Client: The target is an aldehyde-activating protein from Gammaproteobacteria, with this sequence: MKPGGCFCGTIRYEIGDGDYTTANCHCTMCRRTSGAPYVTWLVVPKDEFRYTAGEVTVLESSDRGTRYFCNRCGTPVACVTVAHPDVVDVTLGSLDAPEAFTPTFEVYTDTRLPWAHQRD

My starting minibinder is: QDLFSARDLFRMLDSIMKDLPELTRRTFAKHFSFLMYQFNEWKVLRRARLIAEGKTAELAEHERQAAEIQRRFEELKRAFEALVAASGGKIQ

The two are predicted to dock like this:
Amino acid sequence: MKPGGCFCGTIRYEIGDGDYTTANCHCTMCRRTSGAPYVTWLVVPKDEFRYTAGEVTVLESSDRGTRYFCNRCGTPVACVTVAHPDVVDVTLGSLDAPEAFTPTFEVYTDTRLPWAHQRD
Amino acid sequence: QDLFSARDLFRMLDSIMKDLPELTRRTFAKHFSFLMYQFNEWKVLRRARLIAEGKTAELAEHERQAAEIQRRFEELKRAFEALVAASGGKIQ
Repeated sequence: MKPGGCFCGTIRYEIGDGDYTTANCHCTMCRRTSGAPYVTWLVVPKDEFRYTAGEVTVLESSDRGTRYFCNRCGTPVACVTVAHPDVVDVTLGSLDAPEAFTPTFEVYTDTRLPWAHQRD
Repeated sequence: QDLFSARDLFRMLDSIMKDLPELTRRTFAKHFSFLMYQFNEWKVLRRARLIAEGKTAELAEHERQAAEIQRRFEELKRAFEALVAASGGKIQ
């Protein structure tokens, strides 16, 4: 299991030991909910993800997506969508060892800031 | 802003095809599932939105793109299965 959590340590979780689909999301919701130009996500099957400490705060960010974050430090942790109900998307930046994963996809590039990420 | 664009879907298909020889069965299945779910949502919901908005020309283009993306999924699966067969069982 690979651990992660929020900046303040209130929220802790674990994911499995394998590889996961990893993508940079340039959508406007990811930008506004994180304050970053894009968010890198791991696509983790729900049976390979568990919270180990604390309780996440829920944001119903659209009728198709729900986001989970720490209300003490603001760290975005996870997202679940109706498109893929058997997975949870986990923020790469909240992993303890984020360097274990390299994004292979750019998604929602129609709203990508032109200076965010290199060439396409 | 809840849906991938067709351009994103094509780019992801191309990316998986390029990486195909390096993928395990498990990693291929994860990429394939991720993209298939996004394609199915894009196909159904975008079609419904275009019909509701009366966008006939865009709907015709949507149907062409959906058919091509479906063909690309089938091509990708066949190509991976061929690599698995050619590997003599080395691809797990």

Where does it sit?

Consultant: Two helices and an N-terminal loop lie against the target's strands and neighboring loops. All structures and binding effects here are computed predictions, not measurements.

Client: Binder Leu3 grazes target Tyr108, while binder His31 hydrogen-bonds to target Thr21 and rests on Phe105. Is p.Leu3Gln + p.His31Asp tolerated without loss of affinity?

Consultant: Yes, predicted affinity is about unchanged. Asp31 keeps the hydrogen bond and the ring contact, which may suffice, and Gln3 stays peripheral. The start remains our baseline, which only a better mutant replaces.

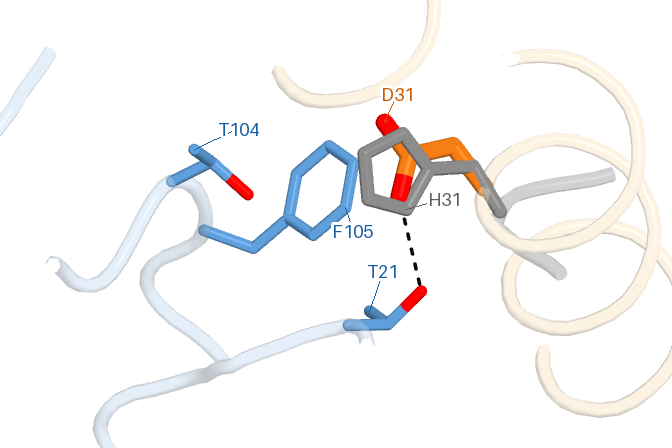
Binder p.His31Asp, old side chain gray and new orange, with target Thr21, Thr104 and Phe105 in blue. In every panel, a dashed line is a polar contact in that particular model; the discussion ignores those that don't recur across predictions.

Client: Binder Tyr37 lies against target His84. In what direction, if any, would p.Tyr37Ala move binding?

Consultant: Sharply upward in the prediction, making this the baseline. Ala37, in the second helix, still meets His84, and binder Phe34 now reaches target Val107. Removing a bulky ring probably lets the helix settle better.

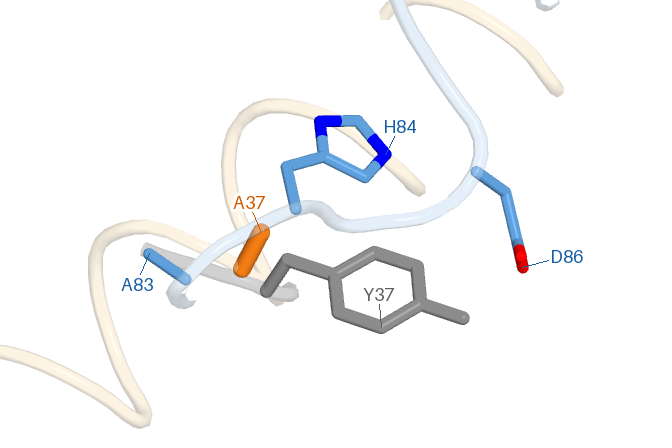
Binder p.Tyr37Ala with target Ala83, His84 and Asp86.

Client: Binder Lys30 contacts target Asp19, Tyr20, Thr21, Pro45 and Glu48; binder Phe34 covers target Thr21, Val43 and Val107. Is p.Lys30Arg + p.Phe34Ile a poorer binder than the baseline?

Consultant: Yes, it is predicted to be poorer. Arg30 keeps a salt bridge to Glu48 but loses Thr21 and Pro45, while Ile34 trades Val107 for target His84. Either mutation could be responsible.

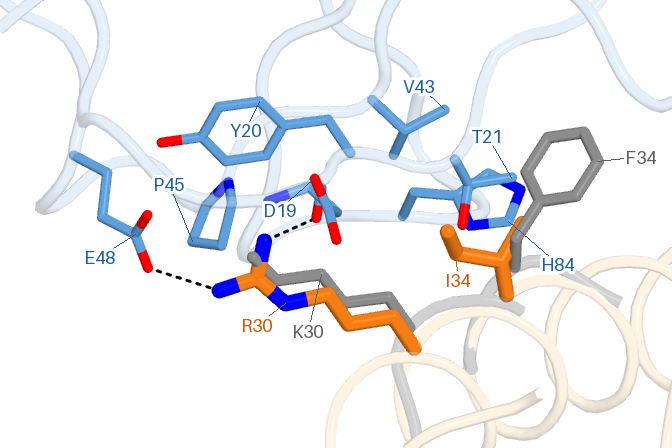
Binder p.Lys30Arg + p.Phe34Ile with target Asp19, Thr21, Val43, Glu48 and His84.

Client: In the first helix, binder Met12 touches target Phe105 and Val107. Is p.Met12Ala predicted to strengthen or weaken binding?

Consultant: Neither; predicted binding stays about the same. Ala12 still touches Phe105, and binder Leu35 joins it, perhaps making up for the shorter side chain.

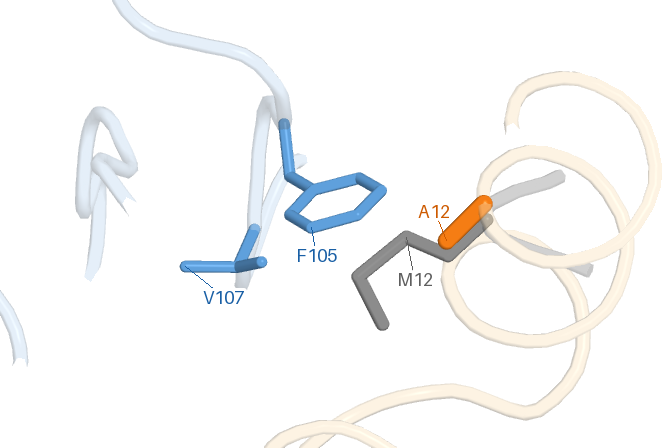
Binder p.Met12Ala with target Phe105 and Val107.

Client: Binder Asp2 now hydrogen-bonds to target Thr28 and nestles against Cys27 and Tyr108; binder His31 holds target Thr21 and Phe105. What happens to affinity with p.Asp2Asn + p.His31Asn?

Consultant: Predicted affinity falls steeply. Asn2 retains only Tyr108, and Asn31 keeps both partners but loses a backbone hydrogen bond. Since Asp31 is tolerated in the earlier mutant, I suspect the missing carboxylate at position 2, though neither mutation is isolated.

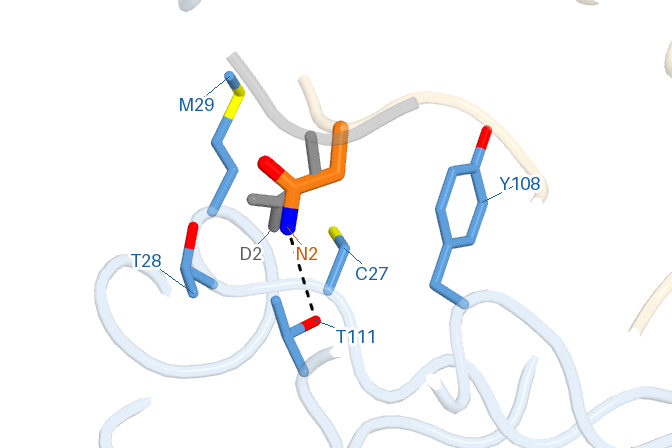
Binder p.Asp2Asn with target Cys27, Thr28 and Tyr108.

Client: Binder Phe34 sits on target Thr21, Val43 and Val107, and binder Ala37 on target His84. Is p.Phe34Ile + p.Ala37Leu tolerated?

Consultant: No, much of the predicted affinity is lost. Ile34 again misses Val107, and Leu37 only skims target Ala83 and His84. The drop exceeds that of the other Ile34 mutant, consistent with position 37 having little room.

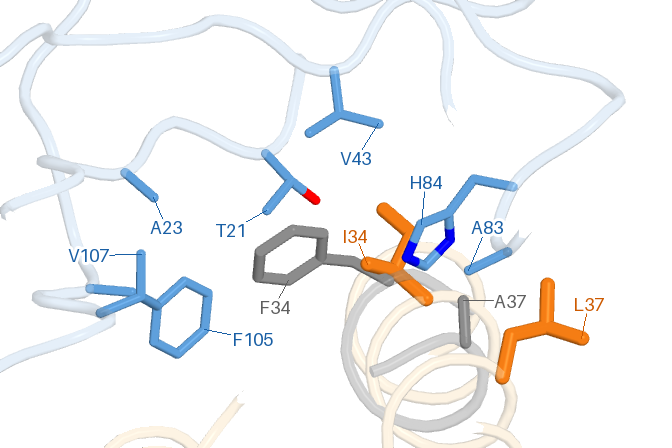
Binder p.Phe34Ile + p.Ala37Leu with target Thr21, Val43, His84 and Val107.

Client: Binder Asp2 and His31 hydrogen-bond to target Thr28 and Thr21, respectively. Which way would p.Asp2Leu + p.His31Arg move binding?

Consultant: Far downward, by prediction. The mutant has no reliable placement, so its contacts are unknown. Leucine's side chain cannot hydrogen-bond and arginine is much longer than histidine, so either might disrupt a polar anchor.

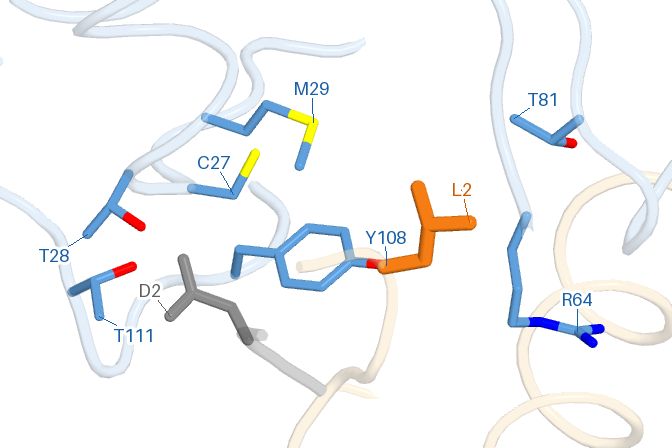
Binder p.Asp2Leu, laid onto the baseline's pose, with target Cys27, Thr28 and Tyr108.

Client: Binder Lys18 has no lasting target contact, and binder Gln38 just brushes target Tyr108. Is p.Lys18Tyr + p.Gln38Lys a poorer binder?

Consultant: Yes, far poorer in the prediction. Its position on the target is uncertain, and the sparse original contacts don't explain the loss.

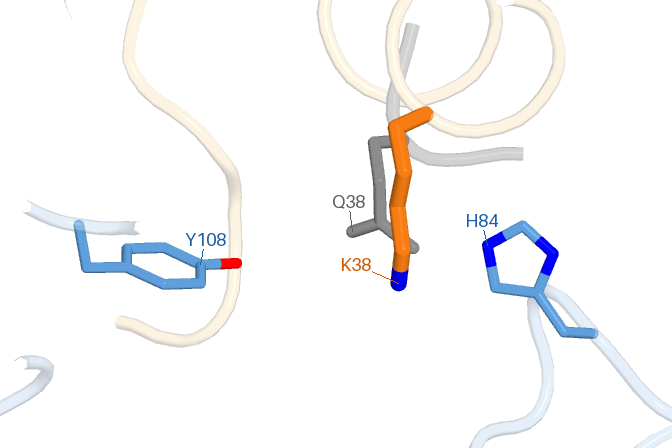
Binder p.Gln38Lys with target His84 and Tyr108.

Client: Binder Ile16 leans on target Phe105, and binder Leu45 on target Arg64. Should p.Ile16Met + p.Leu45Ala strengthen or weaken binding?

Consultant: Neither; modelled binding is similar. Both new residues lack a stable contact, but binder Leu35 reaches Phe105 and binder Phe34 gains target Ala23. The original contacts appear replaceable.

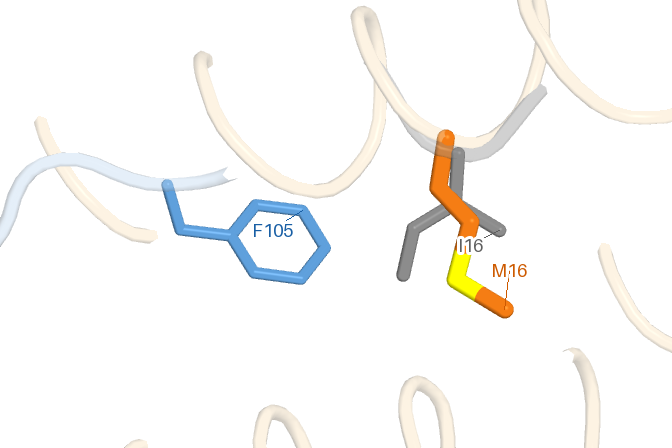
Binder p.Ile16Met with target Phe105.

Client: Binder Arg7 forms a salt bridge with target Asp110, while binder Phe32 has no regular target partner. What happens to affinity with p.Arg7Lys + p.Phe32Tyr?

Consultant: Computed affinity holds steady. Lys7 preserves the bridge, suggesting that either positive side chain serves, and Tyr32 stays out of the interface.

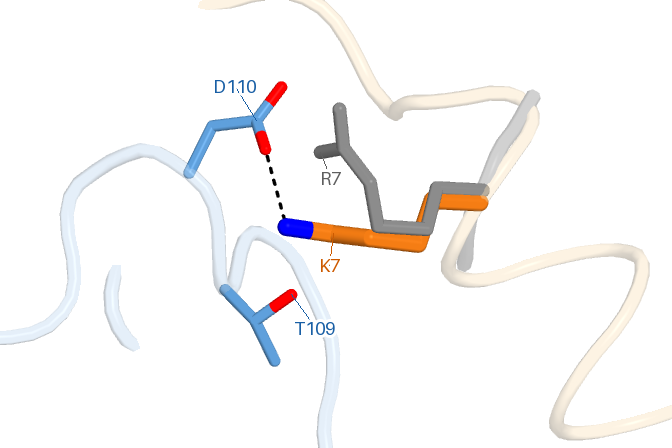
Binder p.Arg7Lys with target Thr109 and Asp110.

Client: Binder Leu3 grazes target Tyr108, and binder Met12 lies across target Phe105 and Val107. Is p.Leu3Ala + p.Met12Tyr tolerated?

Consultant: No, predicted affinity drops heavily, and no trustworthy arrangement emerges. Position 12 accepts alanine, so a large, rigid tyrosine may crowd the target strand, but I cannot exclude an effect of Ala3.

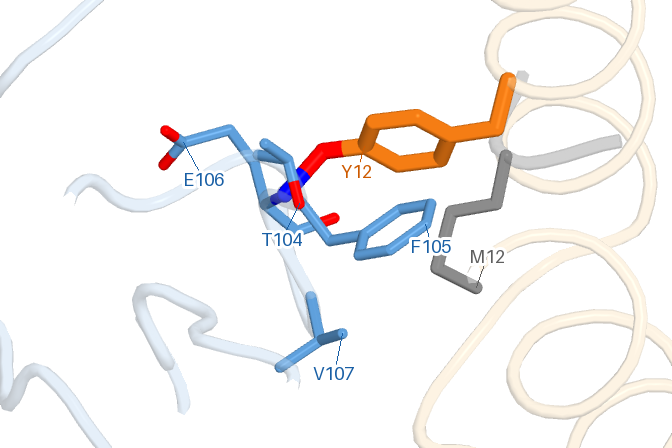
Binder p.Met12Tyr with target Phe105, Glu106 and Val107.

Client: Besides that light Leu3 contact, binder Arg11 hydrogen-bonds to target Thr109. In what direction would p.Leu3Val + p.Arg11Ala move binding?

Consultant: Predicted binding stays put. Val3 remains at the edge of target Tyr108, and Ala11 gives up the hydrogen bond, which seems dispensable, perhaps because water can replace it.

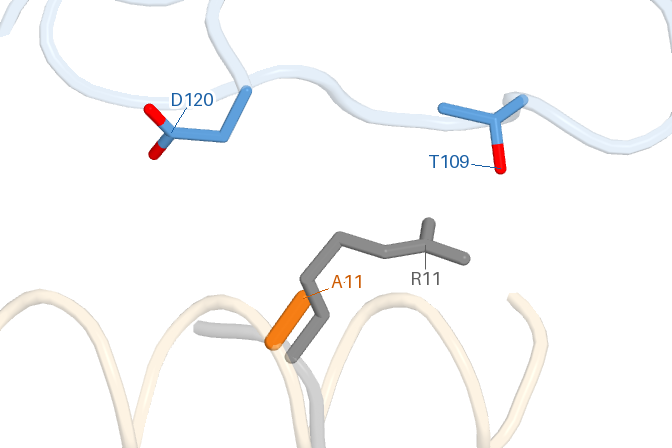
Binder p.Arg11Ala with target Thr109 and Asp120.

Client: Returning to binder Ile16, against target Phe105, is p.Ile16Glu a poorer binder?

Consultant: Yes, it is expected to be poorer. Glu16 hardly reaches the ring, and binder Lys30 loses contacts, including its bridge to target Glu48. The Met16 mutant gives up the ring contact without penalty, so a charge in nonpolar surroundings is the likelier problem.

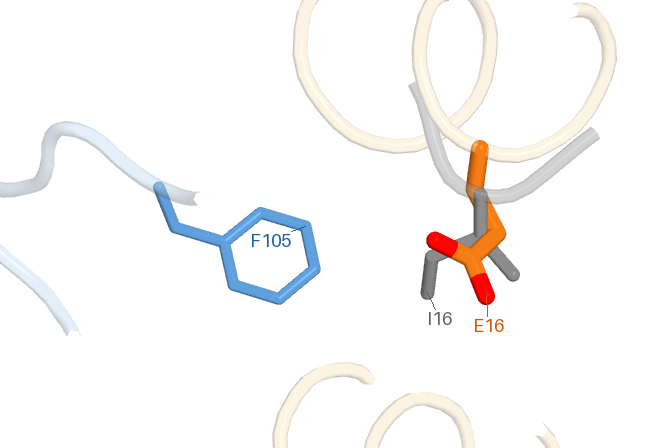
Binder p.Ile16Glu with target Phe105.

Client: Binder Ser15 skims target Thr104 and Phe105; binder Lys30 bridges to target Glu48 and contacts Asp19 through Thr21, plus Pro45. Would p.Ser15Ile + p.Lys30Gln strengthen or weaken binding?

Consultant: It is predicted to strengthen it, and both mutations join Ala37 in the baseline. Ile15 settles against Phe105, while Gln30 loses the bridge but hydrogen-bonds to the backbone of Asp19 and Thr21. Binder Arg26 also gains a bond to the Asp19 backbone. Better nonpolar cover, backbone bonding or both could explain the gain.

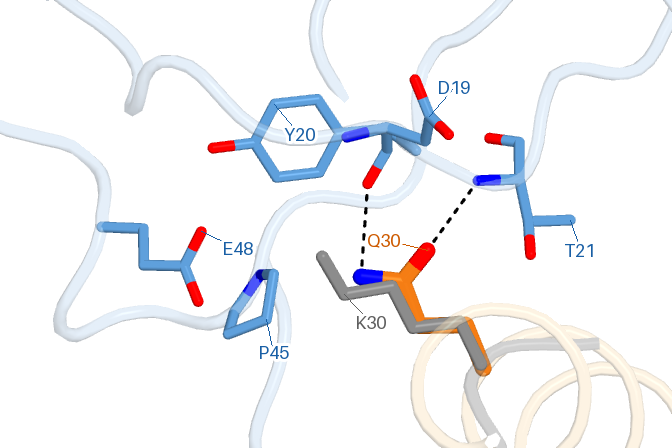
Binder p.Lys30Gln with target Asp19, Tyr20, Thr21 and Glu48.

Client: Binder Glu41 pairs with target Arg64 and touches Ala83. What happens to affinity with p.Glu41Asp?

Consultant: It holds about level in the prediction. Asp41 keeps both partners, so the shorter acid apparently reaches far enough for the salt bridge.

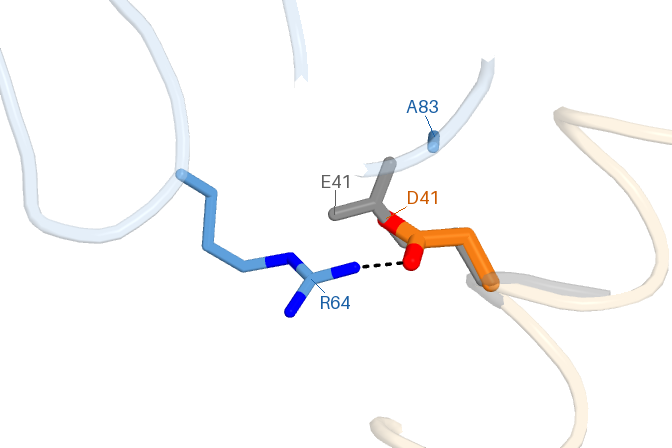
Binder p.Glu41Asp with target Arg64 and Ala83.

Client: Binder Gln30 bonds to the target backbone, and binder Phe34 now spans target Thr21, Ala23, Val43, Phe105 and Val107. Is p.Gln30Phe + p.Phe34Tyr tolerated?

Consultant: No, the predicted loss is large. Phe30 exchanges those hydrogen bonds for contact with target Val43, Pro45 and Val87, while Tyr34 touches only Val43 and His84. The lost bonds may matter, as may a hydroxyl that suits the largely nonpolar patch poorly.

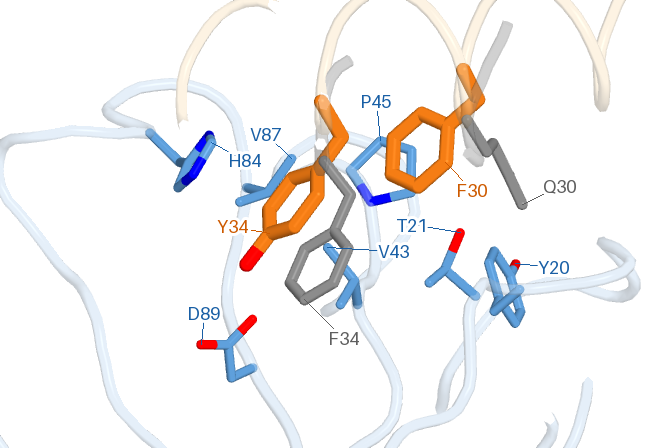
Binder p.Gln30Phe + p.Phe34Tyr with target Thr21, Val43, Pro45, His84 and Val87.

Client: Binder Asp2 engages target Cys27, Thr28 and Tyr108; binder Arg26 links target Asp19 and Glu48. Which way would p.Asp2Trp + p.Arg26Met move binding?

Consultant: Downward, as modelled. Trp2 merely brushes Tyr108, Met26 disengages, and binder Gln30 loses its bond to Asp19. These hydrophobic replacements probably cannot stand in for the charged residues, though their separate costs are unknown.

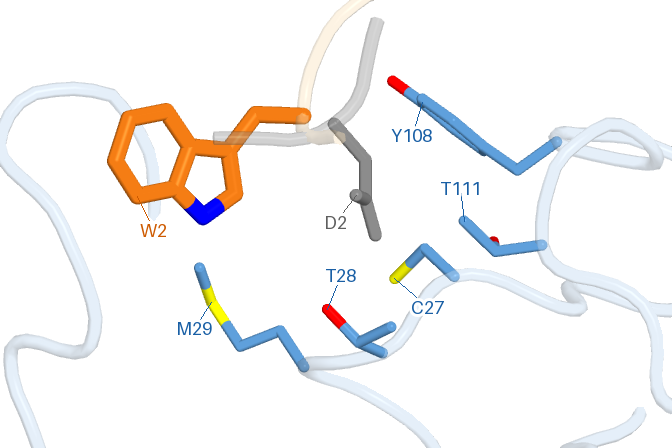
Binder p.Asp2Trp with target Cys27, Thr28 and Tyr108.

Client: Binder Gln1 lightly touches target Met29 and Ser62, and binder Gln30 bonds to target Asp19 and Thr21. Is p.Gln1Trp + p.Gln30Thr a poorer binder?

Consultant: Yes, much poorer by prediction. Trp1 lodges among target Ala23, Cys25, Trp41, Val43, Asp89 and Val107, while Thr30 bonds only to Thr21. Tryptophan may compete for the patch that binder Phe34 uses, or threonine may be too short. Extra contacts need not mean a better design.

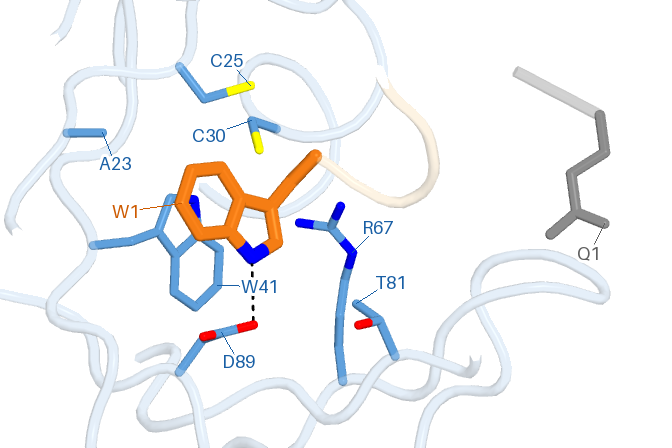
Binder p.Gln1Trp, the old binder laid onto the new pose, with target Ala23, Cys25, Trp41 and Asp89.

Client: Binder Phe4 rests on target Val107 and Tyr108, while binder Glu22 has no persistent target contact. Should p.Phe4Ile + p.Glu22Asn strengthen or weaken binding?

Consultant: It is predicted to strengthen it, so both enter the baseline. Ile4 keeps the same partners and Asn22 still has none, so the contacts leave the gain unexplained.

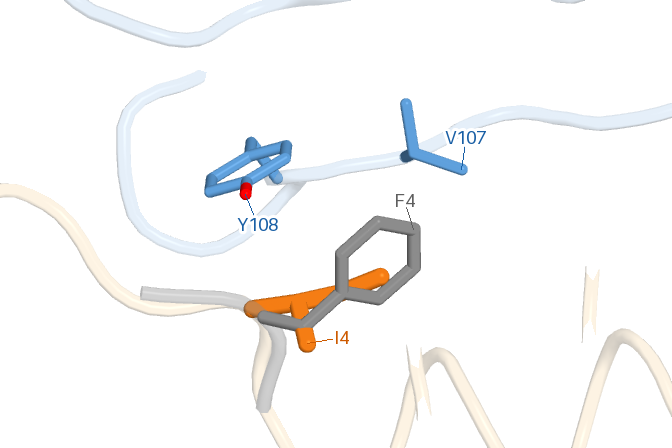
Binder p.Phe4Ile with target Val107 and Tyr108.

Client: Which design comes out best overall?

Consultant: The one carrying p.Phe4Ile + p.Ser15Ile + p.Glu22Asn + p.Lys30Gln + p.Tyr37Ala. It has a confidently modelled interface and is predicted to bind far better than the start: QDLISARDLFRMLDIIMKDLPNLTRRTFAQHFSFLMAQFNEWKVLRRARLIAEGKTAELAEHERQAAEIQRRFEELKRAFEALVAASGGKIQ

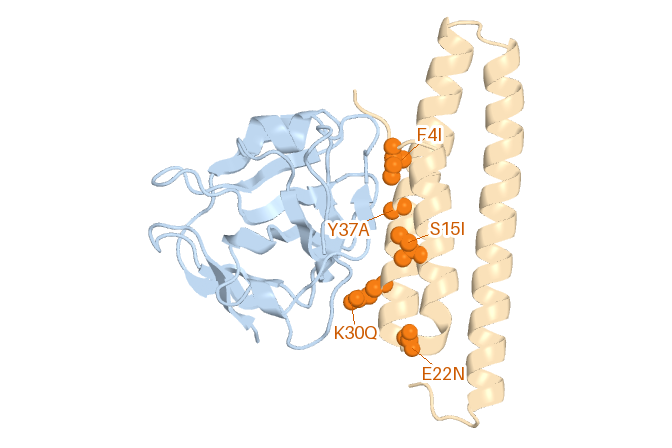
The final complex, target pale blue and binder pale orange, with side chains that differ from the start as orange spheres.

Client: So what does this target want from a binder?

Consultant: The predictions favor a nonpolar face over target Val43, Phe105 and Val107, built from binder Phe34, Met12 and isoleucines at 4, 15 and 16. They also favor a small residue at binder position 37, opposite target His84, the clearest gain from a single mutation.

Around that face, they favor polar anchors: binder Asp2 on target Thr28, binder Asp8 on target Thr109, and binder Arg26, Gln30 and His31 along target Asp19 to Thr21. A positive side chain at binder position 7 and an acid at 41 complement target Asp110 and Arg64, with some freedom in length.

They argue against bulk at binder position 37 and a negative charge at 16. Replacing binder Asp2 or Phe34, or putting aromatic rings at 1, 12 or 30, also looks risky, although that evidence comes entirely from paired mutations.